Substitutions in an antibody Fv against the S4 domain of tyrosine--tRNA ligase 1

The target is the S4 RNA-binding domain of tyrosine--tRNA ligase 1 from Pseudoalteromonas translucida.

Target sequence: INIAELLVKSELASSKRTARELINANAIKINGEAITDEHAQLDFPLFDRFWVMQRGKKQFRLIKL

Starting Fv, with each chain numbered sequentially: VH: EVQLVQSGAEVKKPGSSVKVSCKASGGTFRNYYISWVRQAPGQGLEWMGGIDLKYGFTNYAQKFQGRVTITADESTSTAYMELSSLRSEDTAVYYCARRSKRPSSDDDDIYSWGQGTLVTVSS VL: NFMLTQPHSVSESPGKTVTISCTRSSGDIDDYWVYWYQQRPGSAPTTVIYRDDQRPSGVPDRFSGSIDSSSNSASLTISGLKTEDEADYYCQSLDEETIGIVFGGGTKLTVL

A model of the two together, with the target as the first chain:
């Protein structure tokens, strides 16, 4: 799964380019872990169902699988 | 240990271009992000843009969009910044700075800086 | 588009404490991390504070960072001032619109 695409689908980023810029700015965390690569392999979802995505310090999105 | 060694000082005429190099040693080249920051004499720091070394993805400050090109060559572990249509106000020290893109590292937010390259633009 | 405004200069005696402010002109200082850089004359900058209030290894604990949401500002505080602290200091944050780096104008610290 491509993390830049997840950021766009969740509306944390308006485009894949913006998503890549945010990743490169160290502004993105998933389940509390910093994301530094759009192709990073994600750990198992919380409770097998959820990823908590974060942009900056205050913007959060819950992704239900 | 990580070192960034930049090319030497240059004197340029208005309207020309300059290409500054930044050779990285230590670590795996593609695991880093490189920013370019300039500083005019007696002035503050000004971000110009940066490059994701793994994918070649660039982001440029709007002020420099259209005049700056940032590239990298993994085979030589070298990043480049080229600034075109030079003017006297482009006289500055140009720095490259590198930070890690390793996952889940506090050090991924800490830049290591090159020594700087003085570019003088004079008629 | 925003500015990070710092005092042009500050001075203080050895052993005293100085605070350098960094005020964000628009948007919320709390949205993204603030970083602080020290630059001695003739040298490249080095990081003294990252992620608002964290010190890199090797930076003395007399350097501290803080955020004041009510004034929309960040602060660098240097206690127990030493002559070696004489340098220019820059804050830095992220521009939410362009996802680019913005530096403050810089503060010259003089230790008398």
């Amino acid at each position: 799964i491509n993390i830049a695409e997840l950021l766009v689908k969740s509306e944390l980023a308006s485009s894949k380019r913006t998503a890549r810029e945010l990743i490169n700015a160290n502004a993105i965390k998933i389940n509390g872990e910093a994301i530094t690569d759009e192709h990073a392999q994600l750990d198992f979802p919380l409770f097998d169902r959820f990823w908590v995505m974060q942009r900056g310090k205050k913007q959060f999105r819950l992704i239900k699988l | 240990e990580v070192q960034l060694v930049q090319s030497g000082a240059e004197v340029k005429k208005p309207g020309s271009s300059v290409k500054v190099s930044c050779k990285a040693s230590g670590g795996t080249f593609r695991n880093y992000y490189i920013s370019w920051v300039r500083q005019a004499p007696g002035q503050g720091l000004e971000w110009m843009g940066g490059i994701d070394l793994k994918y070649g993805f660039t982001n440029y400050a709007q002020k420099f969009q259209g005049r700056v090109t940032i590239t990298a060559d993994e085979s030589t572990s070298t990043a480049y910044m080229e600034l075109s249509s030079l003017r006297s106000e482009d006289t500055a020290v140009y720095y490259c700075a590198r930070r890690s893109k390793r996952p889940s590292s506090d050090d991924d937010d800490i830049y290591s800086w090159g020594q700087g390259t003085l570019v003088t633009v004079s008629s | 588009n925003f500015m990070l405004t710092q005092p042009h200069s500050v001075s203080e005696s050895p052993g005293k404490t100085v605070t350098i402010s960094c005020t964000r002109s628009s948007g919320d200082i709390d949205d993204y991390w603030v970083y602080w850089y020290q630059q001695r004359p003739g040298s490249a900058p080095t990081t003294v504070i990252y992620r608002d209030d964290q010190r890199p290894s090797g930076v003395p604990d007399r350097f501290s960072g803080s955020i004041d949401s009510s004034s929309n500002s960040a602060s660098l505080t240097i206690s127990g001032l030493k002559t070696e602290d004489e340098a220019d200091y820059y804050c830095q944050s992220l521009d939410e619109e362009t996802i680019g780096i913005v530096f403050g104008g810089g503060t010259k610290l003089t230790v008398l």

All structures and effects on binding described here are computed predictions, not experimental measurements.

Problem 1. Rank heavy-chain Pro103Lys against the starting Fv, the initial parent sequence: which is predicted to bind more strongly?

Solution. The variant is predicted to be stronger and becomes the parent sequence. Proline at this CDR-H3 position only grazes target Thr36, whereas lysine lies against target Glu33 and forms a salt bridge with target Asp43. A long, positive side chain plausibly suits these acidic neighbours, though removing proline may also free the loop's backbone.

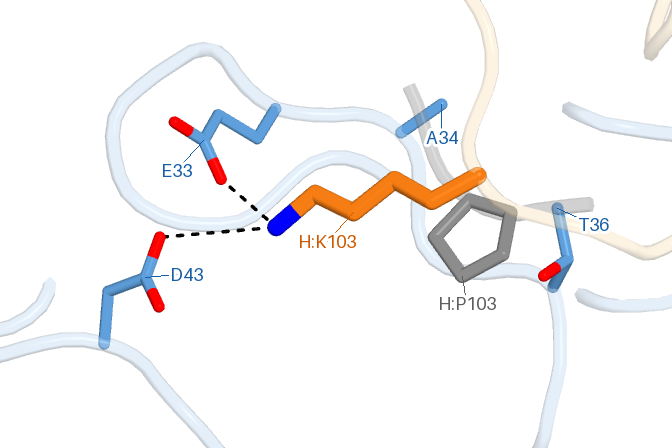
Heavy-chain Pro103Lys, with the old side chain in gray, the new one in orange, and target Glu33, Thr36 and Asp43 in blue. The close-ups each come from a single predicted structure, whose polar contacts are dashed; only those that persist from model to model count as bonds in the text.

Problem 2. Comment on whether heavy-chain Phe57Tyr together with heavy-chain Lys103Ser favours or disfavours binding.

Solution. The pair is predicted to do neither, so the parent sequence stays. In CDR-H2, tyrosine rests against target Arg20 as phenylalanine does. Serine gives up lysine's contacts with target Glu33 and Asp43, but its backbone hydrogen-bonds to target Thr36. The salt bridge may therefore be replaceable, although the two substitutions could be offsetting each other.

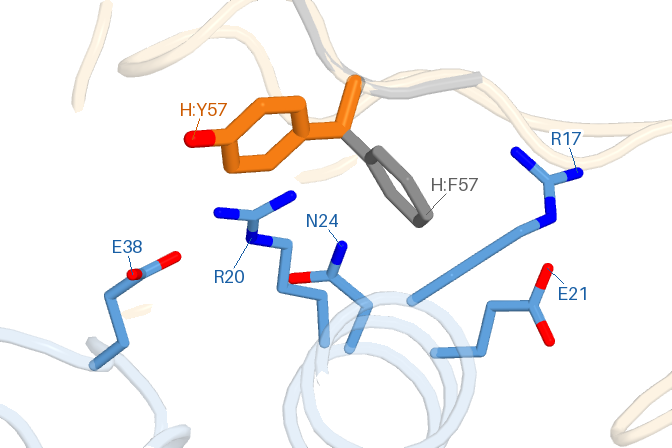
Heavy-chain Phe57Tyr beside target Arg17, Arg20 and Glu21.

Problem 3. Does heavy-chain Asp52Lys weaken or strengthen binding?

Solution. It weakens predicted binding and is dropped. This CDR-H2 aspartate sits against target Asn24, while lysine hydrogen-bonds to Asn24 and the backbone of target Thr36. Nearby aromatic residues gain contacts, but heavy-chain Arg99 and Lys101 lose hydrogen bonds to target Asn26 and Asn24 respectively, and heavy-chain Asn59 leaves target Glu21. A longer, oppositely charged side chain probably upsets this polar network.

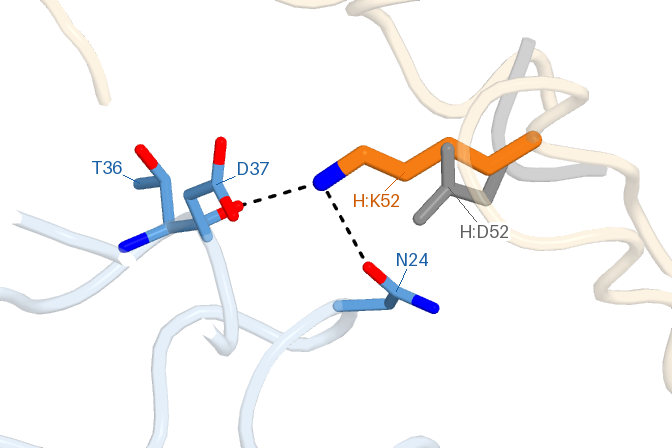
Heavy-chain Asp52Lys with target Asn24, Thr36 and Asp37.

Problem 4. What is the verdict on light-chain Asp31Tyr?

Solution. It is predicted to be detrimental and is not kept. Both residues make a backbone-to-backbone hydrogen bond from CDR-L1 to target Lys57, and tyrosine adds packing against target Lys58. Light-chain Asp30 also gains a salt bridge to that lysine, and the light-chain Tyr32 backbone bonds to target Lys57. These added contacts do not explain the decline.

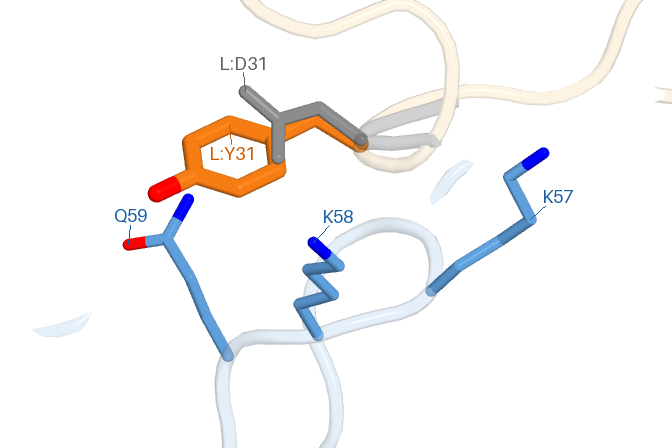
Light-chain Asp31Tyr near target Lys57, Lys58 and Gln59.

Problem 5. True or false: compared with the parent sequence, light-chain Asp28Ser changes binding very little.

Solution. True, according to the prediction, and the parent sequence stands. The CDR-L1 aspartate forms a salt bridge with target Lys58, which serine hardly reaches. Either that bridge contributes little, or a new hydrogen bond from the light-chain Tyr32 backbone to target Lys57 makes up for it.

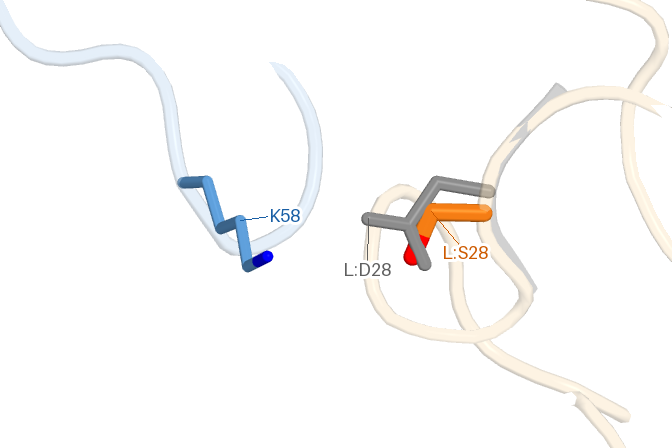
Light-chain Asp28Ser with target Lys58.

Problem 6. If the light-chain Asp31Leu variant were made, would it lose grip on the target?

Solution. No, its grip is expected to stay the same, and aspartate is retained. Like tyrosine in trial 4, leucine keeps the backbone bond to target Lys57 and leans on target Lys58, which pairs with light-chain Asp30. Since both replacements remove the charge, tyrosine's penalty may come from its size or shape.

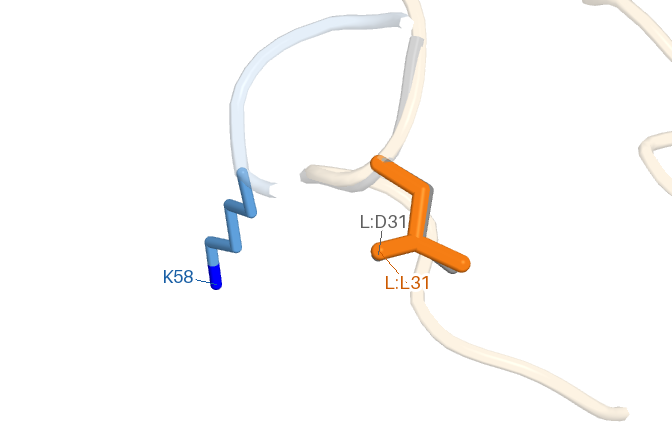
Light-chain Asp31Leu beside target Lys58.

Problem 7. Rank heavy-chain Lys54Met against the parent sequence: which is predicted to bind more strongly?

Solution. Neither; they look equivalent in the models, and lysine stays. Methionine loses the salt bridge from CDR-H2 to target Asp37 and scarcely meets that residue. Elsewhere, heavy-chain Asp52 and Arg99 and light-chain Tyr32 add contacts with target Asn24, Asn26 and Lys57 respectively, which may compensate.

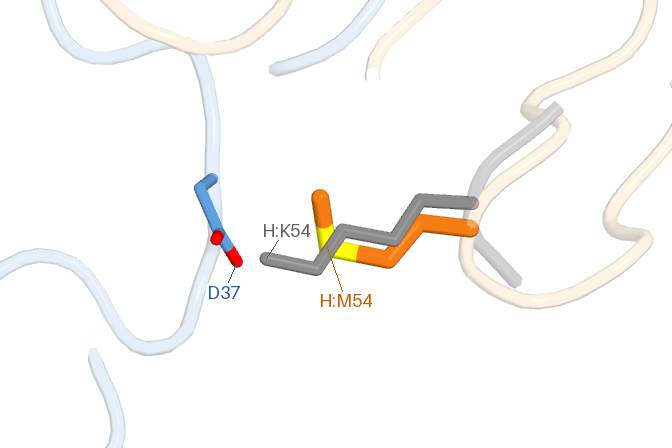
Heavy-chain Lys54Met near target Asp37.

Problem 8. Comment on whether heavy-chain Asn59His together with light-chain Ile101Tyr favours or disfavours binding.

Solution. The pair favours predicted binding, and both substitutions enter the parent sequence. In CDR-H2, histidine keeps asparagine's packing against Glu21 on a target helix and adds a hydrogen bond to it. In CDR-L3, isoleucine has no lasting target contact, while the larger tyrosine brushes target Asn24 and Ala25. Among other shifts, heavy-chain Asp52 gains a hydrogen bond to target Asn24, and light-chain Tyr32 trades target Arg55 and Gly56 for the Ala25 backbone. The fit around the helix seems better, but neither substitution can be credited alone.

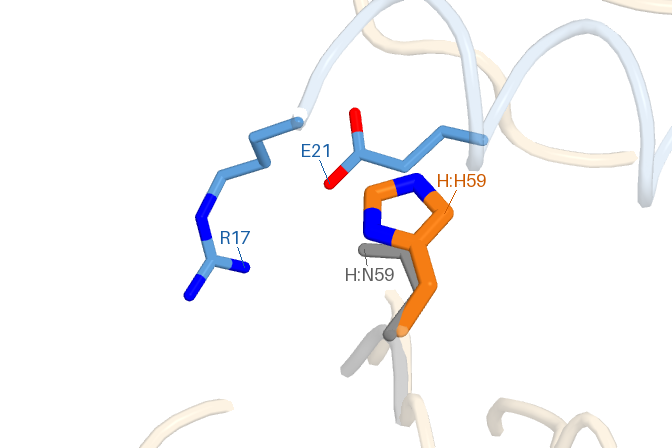
Heavy-chain Asn59His with target Arg17 and Glu21.

Problem 9. Does combining heavy-chain Arg102Ser with light-chain Asp52Trp weaken or strengthen binding?

Solution. It greatly weakens predicted binding, and both are discarded. In the parent sequence, the CDR-H3 arginine only skims target Thr36, while the CDR-L2 aspartate forms a salt bridge with target Lys57. The variant cannot be placed reliably on the target, so its contacts are unknown. Replacing a charge partner with a bulky ring is a plausible cause, but this trial does not isolate it.

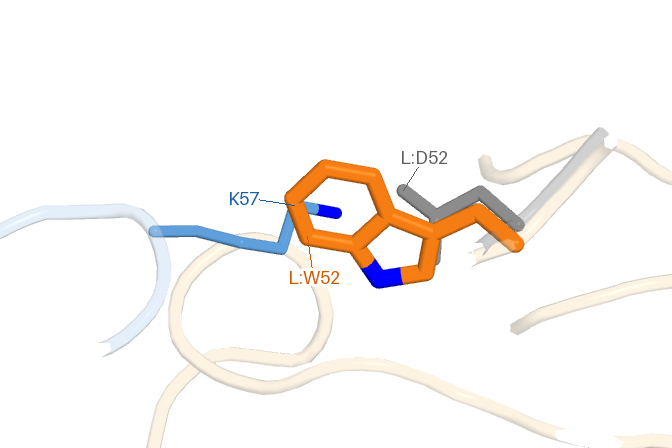
Light-chain Asp52Trp near target Lys57, with the variant laid onto the pose of the parent sequence.

Problem 10. What is the verdict on light-chain Asp31Leu in the current parent sequence?

Solution. It is predicted to be neutral and is not adopted. This time aspartate has a salt bridge with target Lys58 to lose. Leucine preserves the backbone bond to target Lys57, and light-chain Asp30 settles against target Lys58. The charge at light-chain position 31 again appears dispensable.

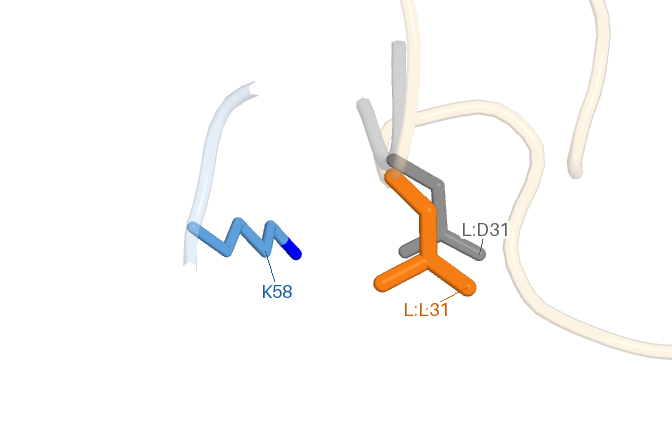
Light-chain Asp31Leu with target Lys58.

Problem 11. True or false: compared with the parent sequence, heavy-chain Thr58Trp plus light-chain Trp33Met changes binding very little.

Solution. False; predicted binding deteriorates, and neither is kept. In CDR-H2, threonine's marginal contact with target Arg17 becomes a hydrogen bond from the tryptophan backbone. In CDR-L1, the original tryptophan covers target Ala27, Lys29, Gly56 and Lys57, whereas methionine reaches only Lys57. Light-chain Tyr32 shifts, and links from heavy-chain Asp52 to target Asn24 and from light-chain Asp30 to target Lys57 lose their polar bonds. Losing the broad ring may be responsible, though the heavy-chain substitution could contribute.

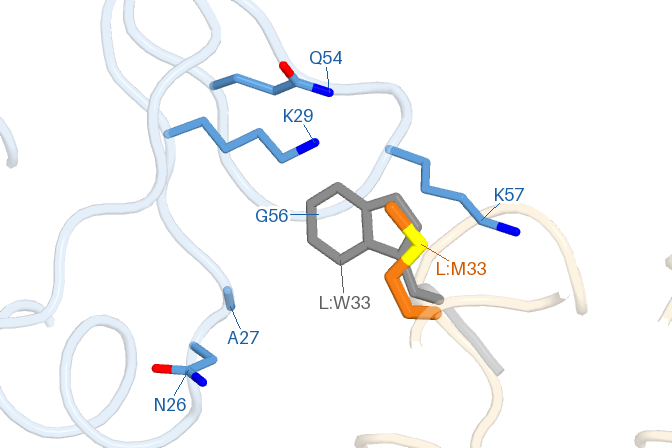
Light-chain Trp33Met among target Ala27, Lys29, Gly56 and Lys57.

Problem 12. If a variant with heavy-chain Arg99Asn and light-chain Ile99His were made, would it lose grip on the target?

Solution. Yes, its grip is predicted to loosen sharply, so the parent sequence stays. The CDR-H3 arginine hydrogen-bonds to target Asn26 and the target Asn24 backbone, and the CDR-L3 isoleucine nestles against target Thr18, Glu21 and Leu22. No trustworthy model of the variant complex emerges. Asparagine may be too short, histidine too polar, or both.

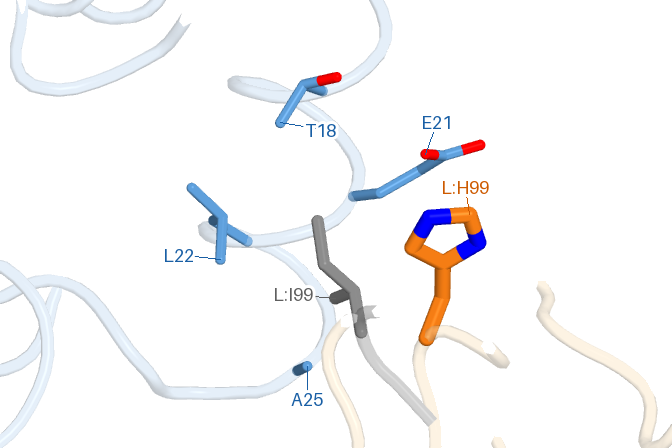
Light-chain Ile99His with target Thr18, Glu21, Leu22 and Ala25.

Problem 13. Rank light-chain Asp30Trp against the parent sequence: which is predicted to bind more strongly?

Solution. The parent sequence is predicted to be far stronger and is retained. Tryptophan replaces a CDR-L1 salt bridge to target Lys57 with packing and a backbone hydrogen bond. Light-chain Tyr32 moves from target Ala25 to Arg55 and Gly56, and light-chain Trp33 loses target Ala27 and Gly56. The bulky ring may disturb how the loop seats, in addition to removing a charge.

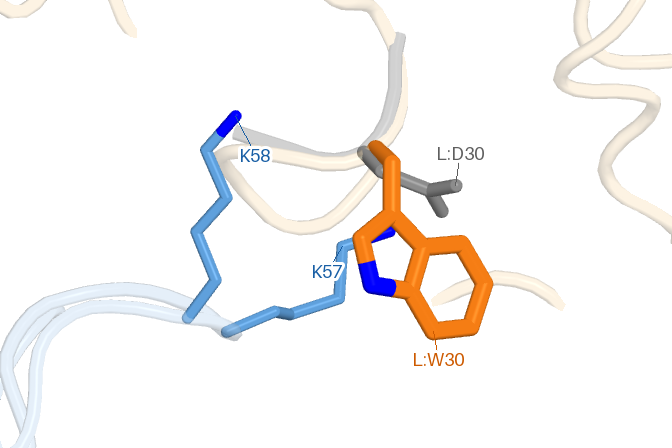
Light-chain Asp30Trp beside target Lys57 and Lys58.

Problem 14. Comment on whether light-chain Glu96Asp favours or disfavours binding.

Solution. It favours computed binding and joins the parent sequence. Both CDR-L3 acids make a salt bridge and a backbone hydrogen bond to target Arg55, but aspartate drops a hydrogen bond to target Gln59. Light-chain Tyr32 releases target Ala25 to engage target Arg55 and Gly56. The shorter acid may fit this strand more closely. The tyrosine shift also occurs in trials 11 and 13, so it does not guarantee a gain.

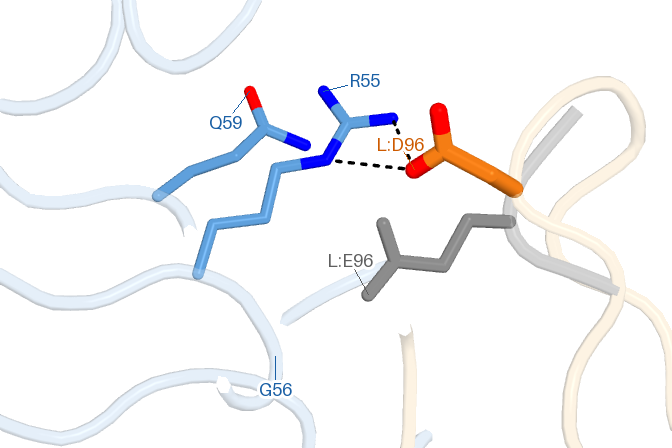
Light-chain Glu96Asp with target Arg55, Gly56 and Gln59.

Problem 15. Does light-chain Asp28Ser weaken or strengthen binding in the current parent sequence?

Solution. Neither; predicted binding is steady, and aspartate stays. Serine again gives up the salt bridge to target Lys58, and the one between light-chain Asp30 and target Lys57 also disappears. This tolerance suggests that the penalty in trial 13 owes more to tryptophan's bulk than to the broken bridge.

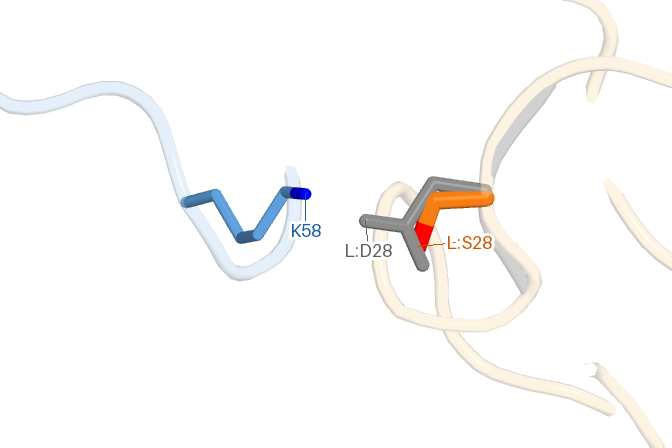
Light-chain Asp28Ser near target Lys58.

Problem 16. What is the verdict on light-chain Trp33Tyr?

Solution. It is predicted to be neutral and is not carried forward. Of tryptophan's packing against target Ala27, Lys29, Gly56 and Lys57, tyrosine keeps only the last, but it hydrogen-bonds to Lys29. Heavy-chain Asp52 and Arg99 lose some target contact, while light-chain Arg51 no longer sits near the like charge of target Lys29. The new bond and reduced repulsion may balance the losses.

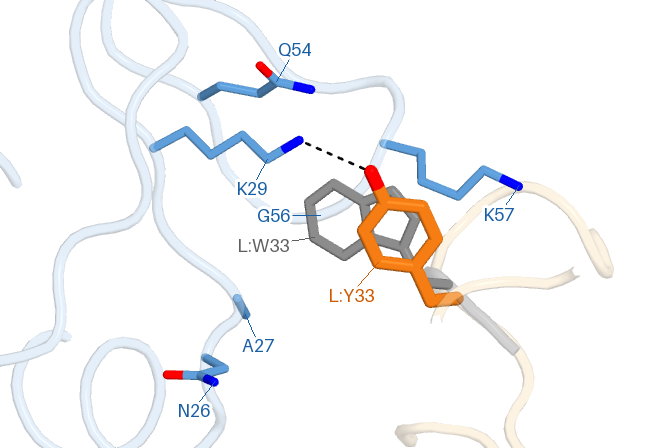
Light-chain Trp33Tyr among target Ala27, Lys29, Gly56 and Lys57.

The best design overall carries heavy-chain Asn59His and Pro103Lys with light-chain Glu96Asp and Ile101Tyr. It is predicted to bind far better than the starting Fv, and its interface is modelled with confidence.

Final sequence: VH: EVQLVQSGAEVKKPGSSVKVSCKASGGTFRNYYISWVRQAPGQGLEWMGGIDLKYGFTHYAQKFQGRVTITADESTSTAYMELSSLRSEDTAVYYCARRSKRKSSDDDDIYSWGQGTLVTVSS VL: NFMLTQPHSVSESPGKTVTISCTRSSGDIDDYWVYWYQQRPGSAPTTVIYRDDQRPSGVPDRFSGSIDSSSNSASLTISGLKTEDEADYYCQSLDDETIGYVFGGGTKLTVL

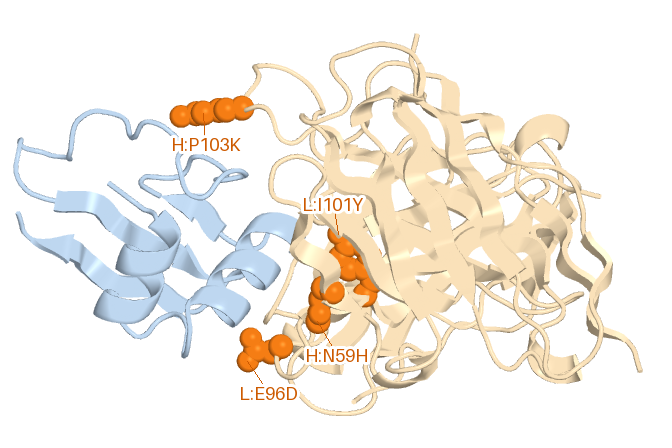
The final complex, with the target in pale blue, the Fv in pale orange, and side chains that differ from the start as orange spheres.

Around target Arg20 to Asn26, the predictions favour hydrogen bonds flanked by packing. That means a small acid at heavy-chain 52, an aromatic ring at heavy-chain 57, and heavy-chain His59 together with light-chain Tyr101. Long, polar heavy-chain Arg99 and hydrophobic light-chain Ile99 appear worth keeping, although they are tested only jointly. Near target Glu33 and Asp43, lysine is preferred to proline at heavy-chain 103.

Along the target's basic stretch from Arg55 to Lys58, the predictions favour aspartate at light-chain 96, 30 and probably 52, with tryptophan or tyrosine at light-chain 33. The salt bridges from light-chain Asp28 and Asp31 and heavy-chain Lys54 each look optional. The models argue against lysine at heavy-chain 52 and against large aromatic side chains at light-chain 30, 31 and possibly 52, even where a replacement adds contacts.